# Fitting a nanobody to a helix and a strand of HypA

A protein surface that mixes charged side chains, greasy patches and exposed backbone is an awkward thing to grip. A binder has to shield the nonpolar parts without stranding a charge or a hydrogen-bonding group. That was the problem posed by HypA, a hydrogenase maturation factor from Clostridia. Every structure and binding outcome here came from computation, not experiment.

Target sequence: MHEMSLMQSIFEQLETEIKKRELTKVSAVKLAVGQLTAAVPSALEFCFEYFAKDTVCEGAELIIEEVPAKGYCHDCEQEFAIDKRFICPKCNSTNTETISGRELYIDYITVDS

Starting nanobody: EVQLVESGGGLVQPGGSLRLSCAASGFTISNYFMAWFRQAPGKEREGVSGIDGGDGTTYYADSVKGRFTISSDNAKNTVYLQMNSLRPEDTAVYYCARGRGILLKHLSVSAYEYWGKGTLVTVSS

Predicted complex (target, then binder):
Amino acid sequence: MHEMSLMQSIFEQLETEIKKRELTKVSAVKLAVGQLTAAVPSALEFCFEYFAKDTVCEGAELIIEEVPAKGYCHDCEQEFAIDKRFICPKCNSTNTETISGRELYIDYITVDS
Amino acid sequence: EVQLVESGGGLVQPGGSLRLSCAASGFTISNYFMAWFRQAPGKEREGVSGIDGGDGTTYYADSVKGRFTISSDNAKNTVYLQMNSLRPEDTAVYYCARGRGILLKHLSVSAYEYWGKGTLVTVSS
């Protein structure tokens, strides 16, 4: 499952921070997830509970922020909202780049609320 | 109650310097990530510099590296931003902020939960 692999990567980062700081309890984890990852929030929550079981993260809240997909058109020199085509909606140029929407990272964690 | 009070803003010529102060009350800054953000008119608030109160590690936006220095004085419960070689593009309201927890994205607005009212810095000839 796509979300399972994403969450495995997230937990590798969490485990590094937990070990580094010798944390005994994690109460919340804030994720930033880009629209272009196509991850389903409820599936991410299910995977989080699976990986958190029997760890200091068990019972922690997973907070998901969706990051919108944005592109930049090099011909128009403007940002645009990416849809399915990745084409500048103003000039139909394919000379574009993705500037947001592929994010998958931990923003912060909280311990002991 | 958590409060953050910024001071030290003002009008300065390009190439000049200012030192901003953020007096914190209601918590001990050594237990938190603290940061300075800024917001120019019509623009989004952006991270400038941060400090991990626990181990003293500092973080800087690329646009200010080498010019700005964040520091703290735990005895005064105060965070400072020394701003040197100021440019007109540094003109903004500067905000002090306290982090939500252990931050992995150190200059992300969403990682900070308490904010001061801000202090205006104007860099103009």

Residues are numbered sequentially along each chain, without an antibody numbering scheme.

The site comprised a target helix bearing E17, K20 and R21, the loop residue L23, and a strand running from Y105 to V111. The nanobody's CDR3 loop made backbone hydrogen bonds to that strand, while D52 in CDR2 formed a salt bridge with the target's R21. Each variant was built on the baseline, the best design so far, and compared with it.

## CDR3 and its neighbors

The first variant was I102A+A111L. The nanobody's I102 had nestled against the target's R21, L23 and I109, bonding backbone to backbone with I109, while A111 grazed the target's D107 and Y108. The predicted interaction lost much of its strength, and the baseline stayed. No reliable pose emerged. Alanine may have left a hollow, or leucine may have crowded the strand.

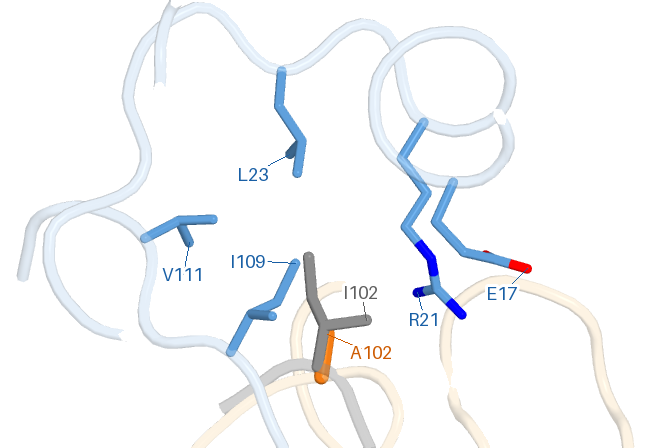
I102A beside the target's R21, L23 and I109, with the old side chain gray, the new one orange and target residues blue. Each close-up shows one of several predicted models, with close polar atoms joined by dashes; only those that persist from model to model count as bonds in the text.

In F33D+K105R, CDR1's F33 had brushed the target's R21, and K105 had rested on the target's Y105 with a backbone bond to D107. Predicted binding was essentially unaffected, so neither edit was kept. The pose shifted, leaving D33 without steady contact and R105 near the like charges of the target's K20 and R21. The nanobody's D55 gained salt bridges to both, and R100 bonded to the target's T110 backbone, perhaps offsetting packing lost by I102, L103 and L104.

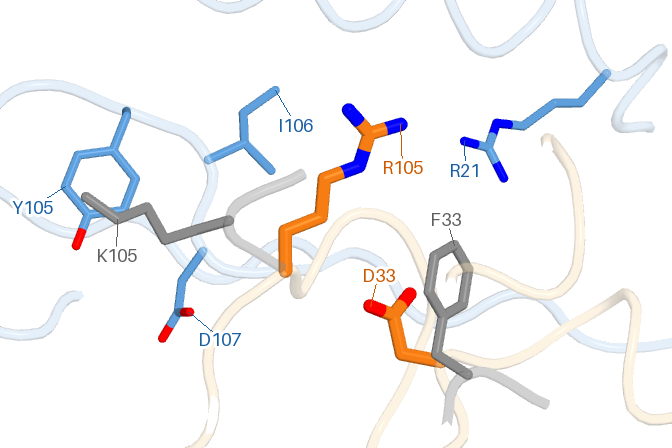
F33D+K105R near the target's R21, Y105 and D107.

K105R+S110R paired the same lysine edit with replacing a serine that hydrogen-bonded to the target's D107. Binding-wise, the modelled variant was badly impaired and was dropped. It had no dependable pose, though arginine may have been too bulky for the serine's place.

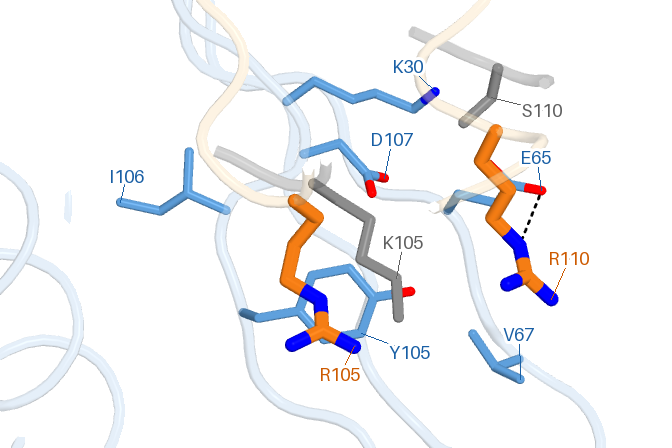
K105R+S110R with the target's K30, E65, Y105 and D107.

F33L+K105E altered the light touch on the target's R21 and the lysine lying on its Y105. Our model suggested that this severely hindered recognition, and the baseline held. The complex could not be placed with confidence. Glutamate near the target's acidic D107 was one plausible culprit.

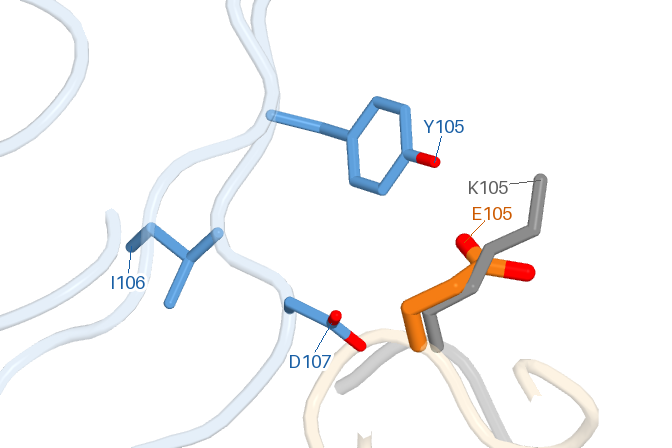
K105E beside the target's Y105, I106 and D107.

G101F+S108H enlarged a glycine that skimmed the target's I109 and T110 and a serine that skimmed its D107. The computed interaction weakened sharply, and the edits were discarded. With no trustworthy pose, crowding or lost glycine flexibility could only be guessed at.

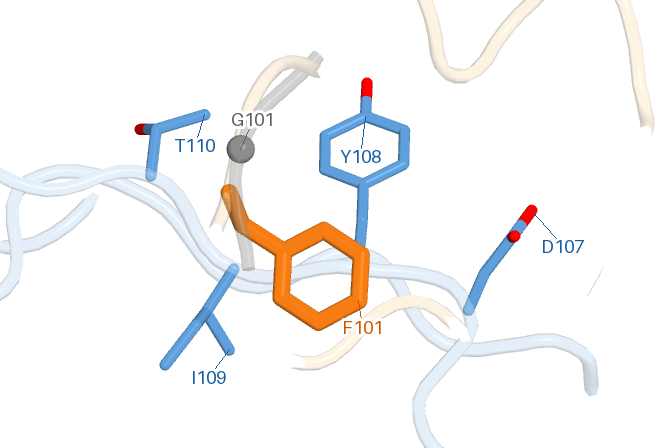
G101F along the target's strand from D107 to T110.

I102V+L104R shortened the isoleucine on the target's R21, L23 and I109, and replaced a leucine that lay against its E17 and I106 and bonded to the D107 backbone. Predicted binding suffered heavily, leaving the baseline in place. Again no pose was convincing. Both edits may have undermined the nonpolar packing between helix and strand.

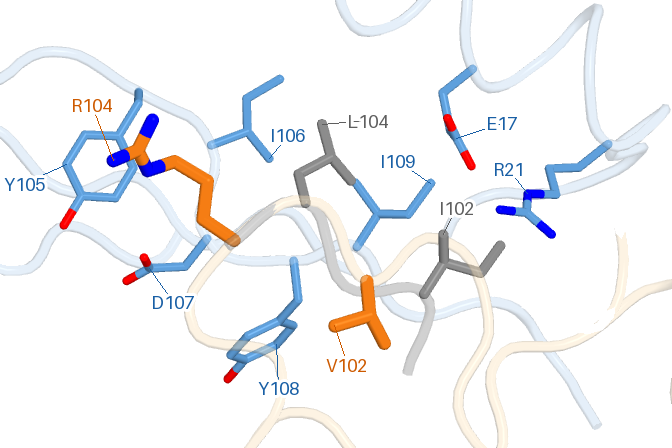
I102V+L104R among the target's E17, R21, I106 and I109.

## The helix face and the adjoining strand

G54D+D55L changed CDR2 residues that had no steady hold on the target. Modelled binding was improved, and the variant became the baseline. D54 formed a salt bridge with the target's R21, and L55 leaned on the same residue. Arginine has a charged tip on a hydrocarbon stem, so an acid and a greasy neighbor probably suited it together.

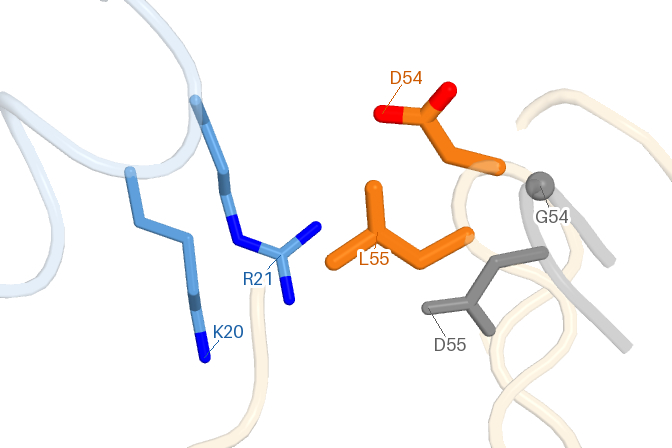
G54D+D55L beside the target's K20 and R21.

In R100T+K105R, the nanobody's R100 had lain on the target's Y108, and K105 on its Y105. Our model suggested poorer recognition, so the variant was set aside. Both new residues still met their tyrosines, and R105 added a hydrogen bond to Y105. Its backbone bond to the target's D107 vanished, however, which may have cost more.

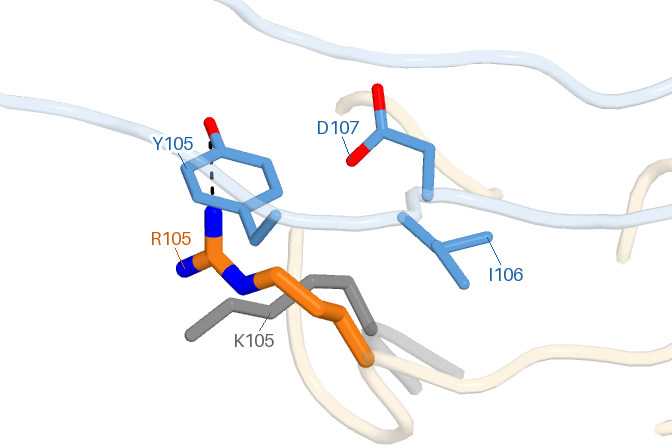
K105R with the target's Y105, I106 and D107.

L55F+L103S replaced the leucines resting on the target's R21 and Y108, respectively. The predicted interaction gained strength, and both edits were carried forward. F55 covered the target's K20 as well as R21, plausibly because a flat ring suits long basic side chains. S103 hardly reached the strand, but the nanobody's S108 now hydrogen-bonded to the target's D107, and A111 settled on Y108. These gains apparently outweighed the loss of D54's salt bridge.

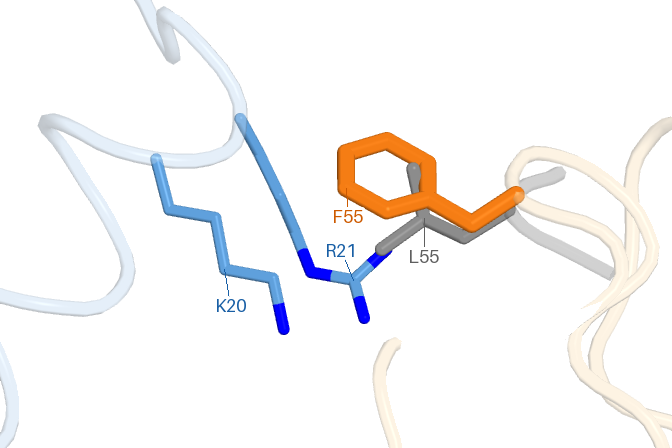
L55F next to the target's K20 and R21.

Y32A+S103A trimmed a CDR1 tyrosine with no steady contact and the serine grazing the target's D107 and Y108. Computed binding improved, making this the baseline. Neither alanine gained a contact, but D54 recovered its salt bridge to the target's R21. The effect was presumably indirect, perhaps through how the loops settled.

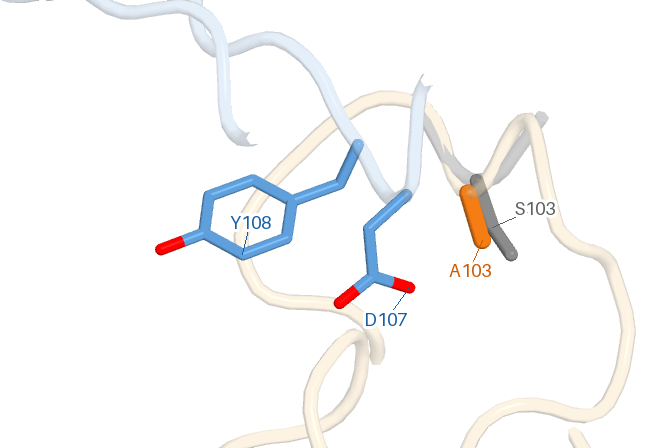
S103A near the target's D107 and Y108.

## Around the target's Y108, D107 and R21

R100I+A111H changed residues that both rested on the target's Y108. Binding-wise, the prediction was much poorer, and the baseline stood. Both replacements still touched that tyrosine, so the contacts did not explain the drop.

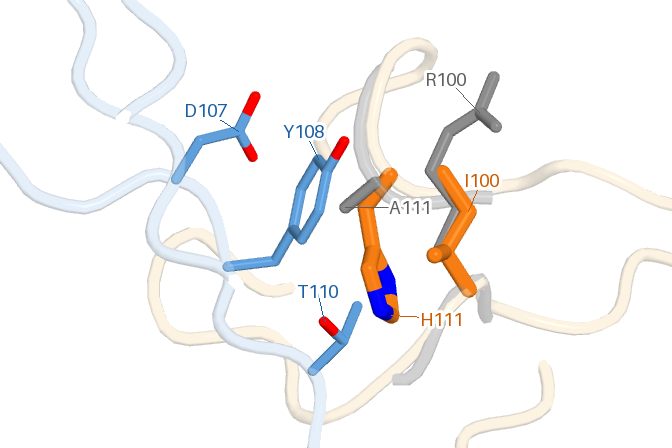
R100I+A111H around the target's D107, Y108 and T110.

F55Y+S110R added a hydroxyl to the ring on the target's K20 and R21 and replaced a serine bonded to its D107. Our model suggested greatly weakened recognition, and neither edit survived. R110 reached the target's E65 for a salt bridge but gave up the D107 bond. Y55 lost K20, and D54 lost its bridge to R21. The new ion pair apparently could not repay these losses.

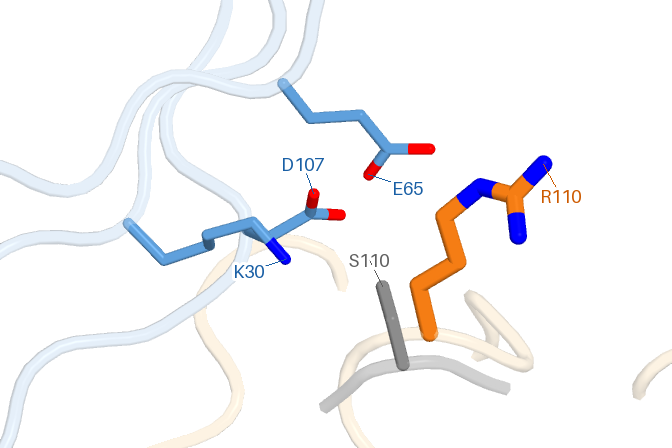
S110R with the target's K30, E65 and D107.

In F33Y+I102V, the nanobody's F33 had by now been lying against the target's R21, and I102 against R21, L23 and I109. The modelled interaction lost strength, so the baseline remained. Y33 hydrogen-bonded to R21 in place of packing on it, while V102 kept its backbone bond but fell short of L23. Thinner nonpolar contact was a likely cause.

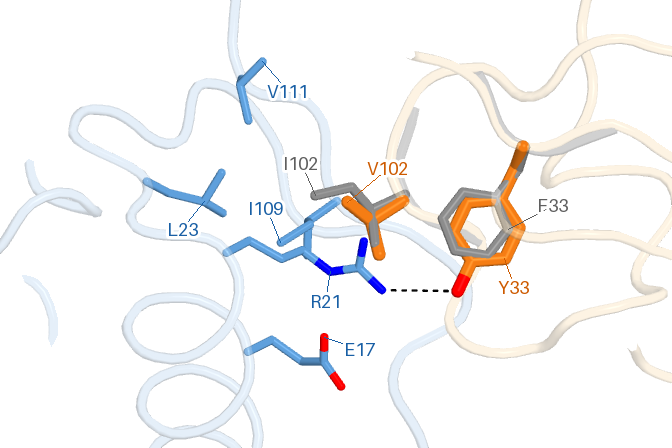
F33Y+I102V near the target's R21, L23 and I109.

D54S+S108R replaced the acid paired with the target's R21 and a serine bonded to its D107. Predicted binding suffered, and the variant was not kept. R108 formed salt bridges with the target's E65 and D107 and both packed against and hydrogen-bonded to Y105, whereas S54 scarcely touched R21. The lost bridge may have mattered more, or arginine's contacts may have carried a cost in shed water.

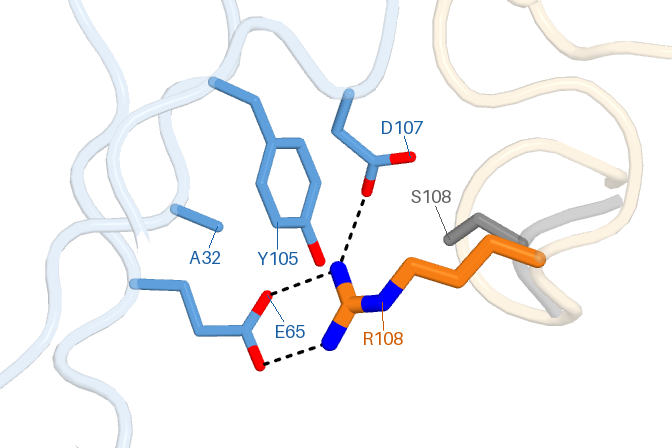
S108R among the target's E65, Y105 and D107.

S110E+A111Q lengthened the serine bonded to the target's D107 and the alanine on its Y108. Modelled binding was strongly impaired, and the baseline was retained. E110 made only glancing contacts, and Q111 lay on D107 instead of Y108. The nanobody's S108 lost its bond to D107, and K105 its packing there. Bulk and a like charge probably disturbed the fit around that aspartate.

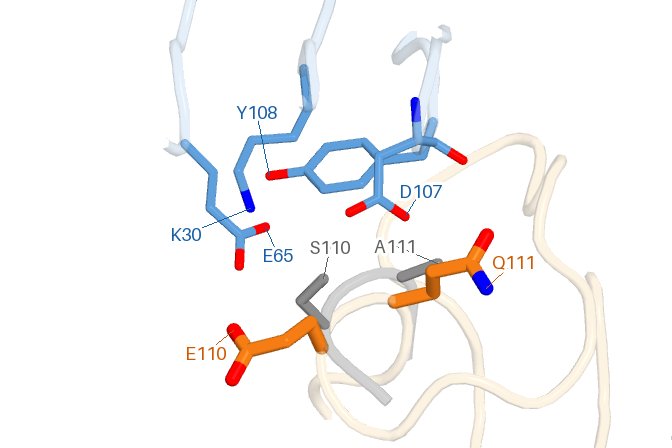
S110E+A111Q near the target's K30, D107 and Y108.

K105I+S108T introduced branched side chains. K105 had been packing on the target's Y105 and D107, with backbone bonds to I106 and D107, and S108 had bonded to D107. Our model suggested far worse recognition, so the baseline stayed. T108 kept its bond, but I105 retained only the packing on Y105. Lost backbone pairing seemed the likelier cause.

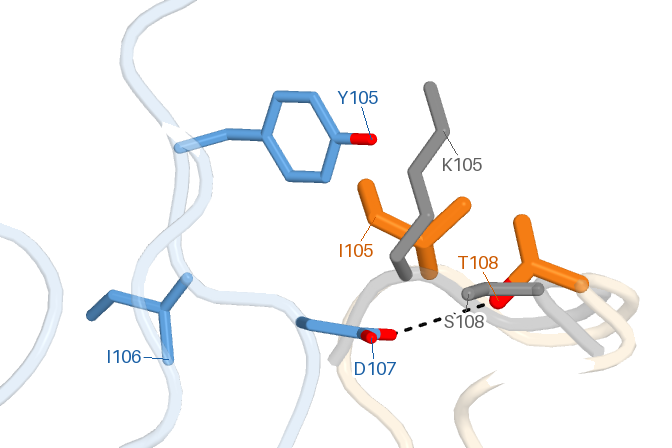
K105I+S108T along the target's Y105, I106 and D107.

## What the site asks of a binder

The best design came from the Y32A+S103A variant and differed from the start by Y32A+G54D+D55F+L103A. It had a confidently modelled interface and was predicted to bind far better than the starting nanobody.

Final nanobody: EVQLVESGGGLVQPGGSLRLSCAASGFTISNAFMAWFRQAPGKEREGVSGIDGDFGTTYYADSVKGRFTISSDNAKNTVYLQMNSLRPEDTAVYYCARGRGIALKHLSVSAYEYWGKGTLVTVSS

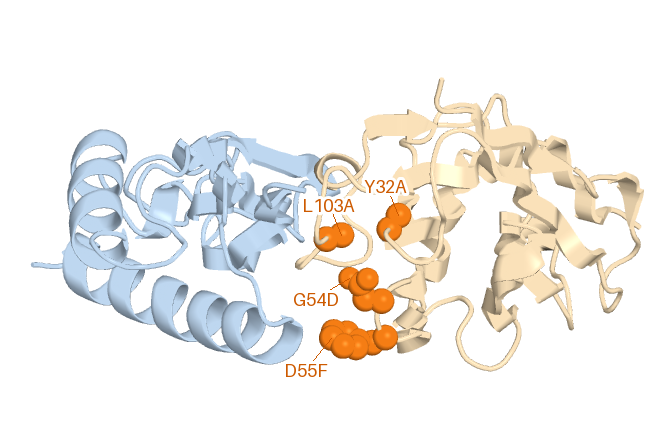
The whole final complex, with the target pale blue, the nanobody pale orange and side chains that differ from the start as orange spheres.

Because edits came in pairs, individual credit remains uncertain. At the helix, the predictions favor surrounding the target's R21 with acids at nanobody positions 52 and 54 and phenylalanines at 33 and 55, the latter also covering K20.

In CDR3, they favor nonpolar I102 reaching the target's L23 and I109, and L104 against its E17 and I106. Those residues and K105 should keep their backbone bonds to the strand. The nanobody's small S108 and S110 suit the target's D107, R100 and A111 suit its Y108, and position 103 can be small.

The predictions argue against shortening nanobody residue 102, enlarging 101, 108, 110 or 111, and trading backbone pairing or the hold on the target's R21 for new side-chain contacts elsewhere.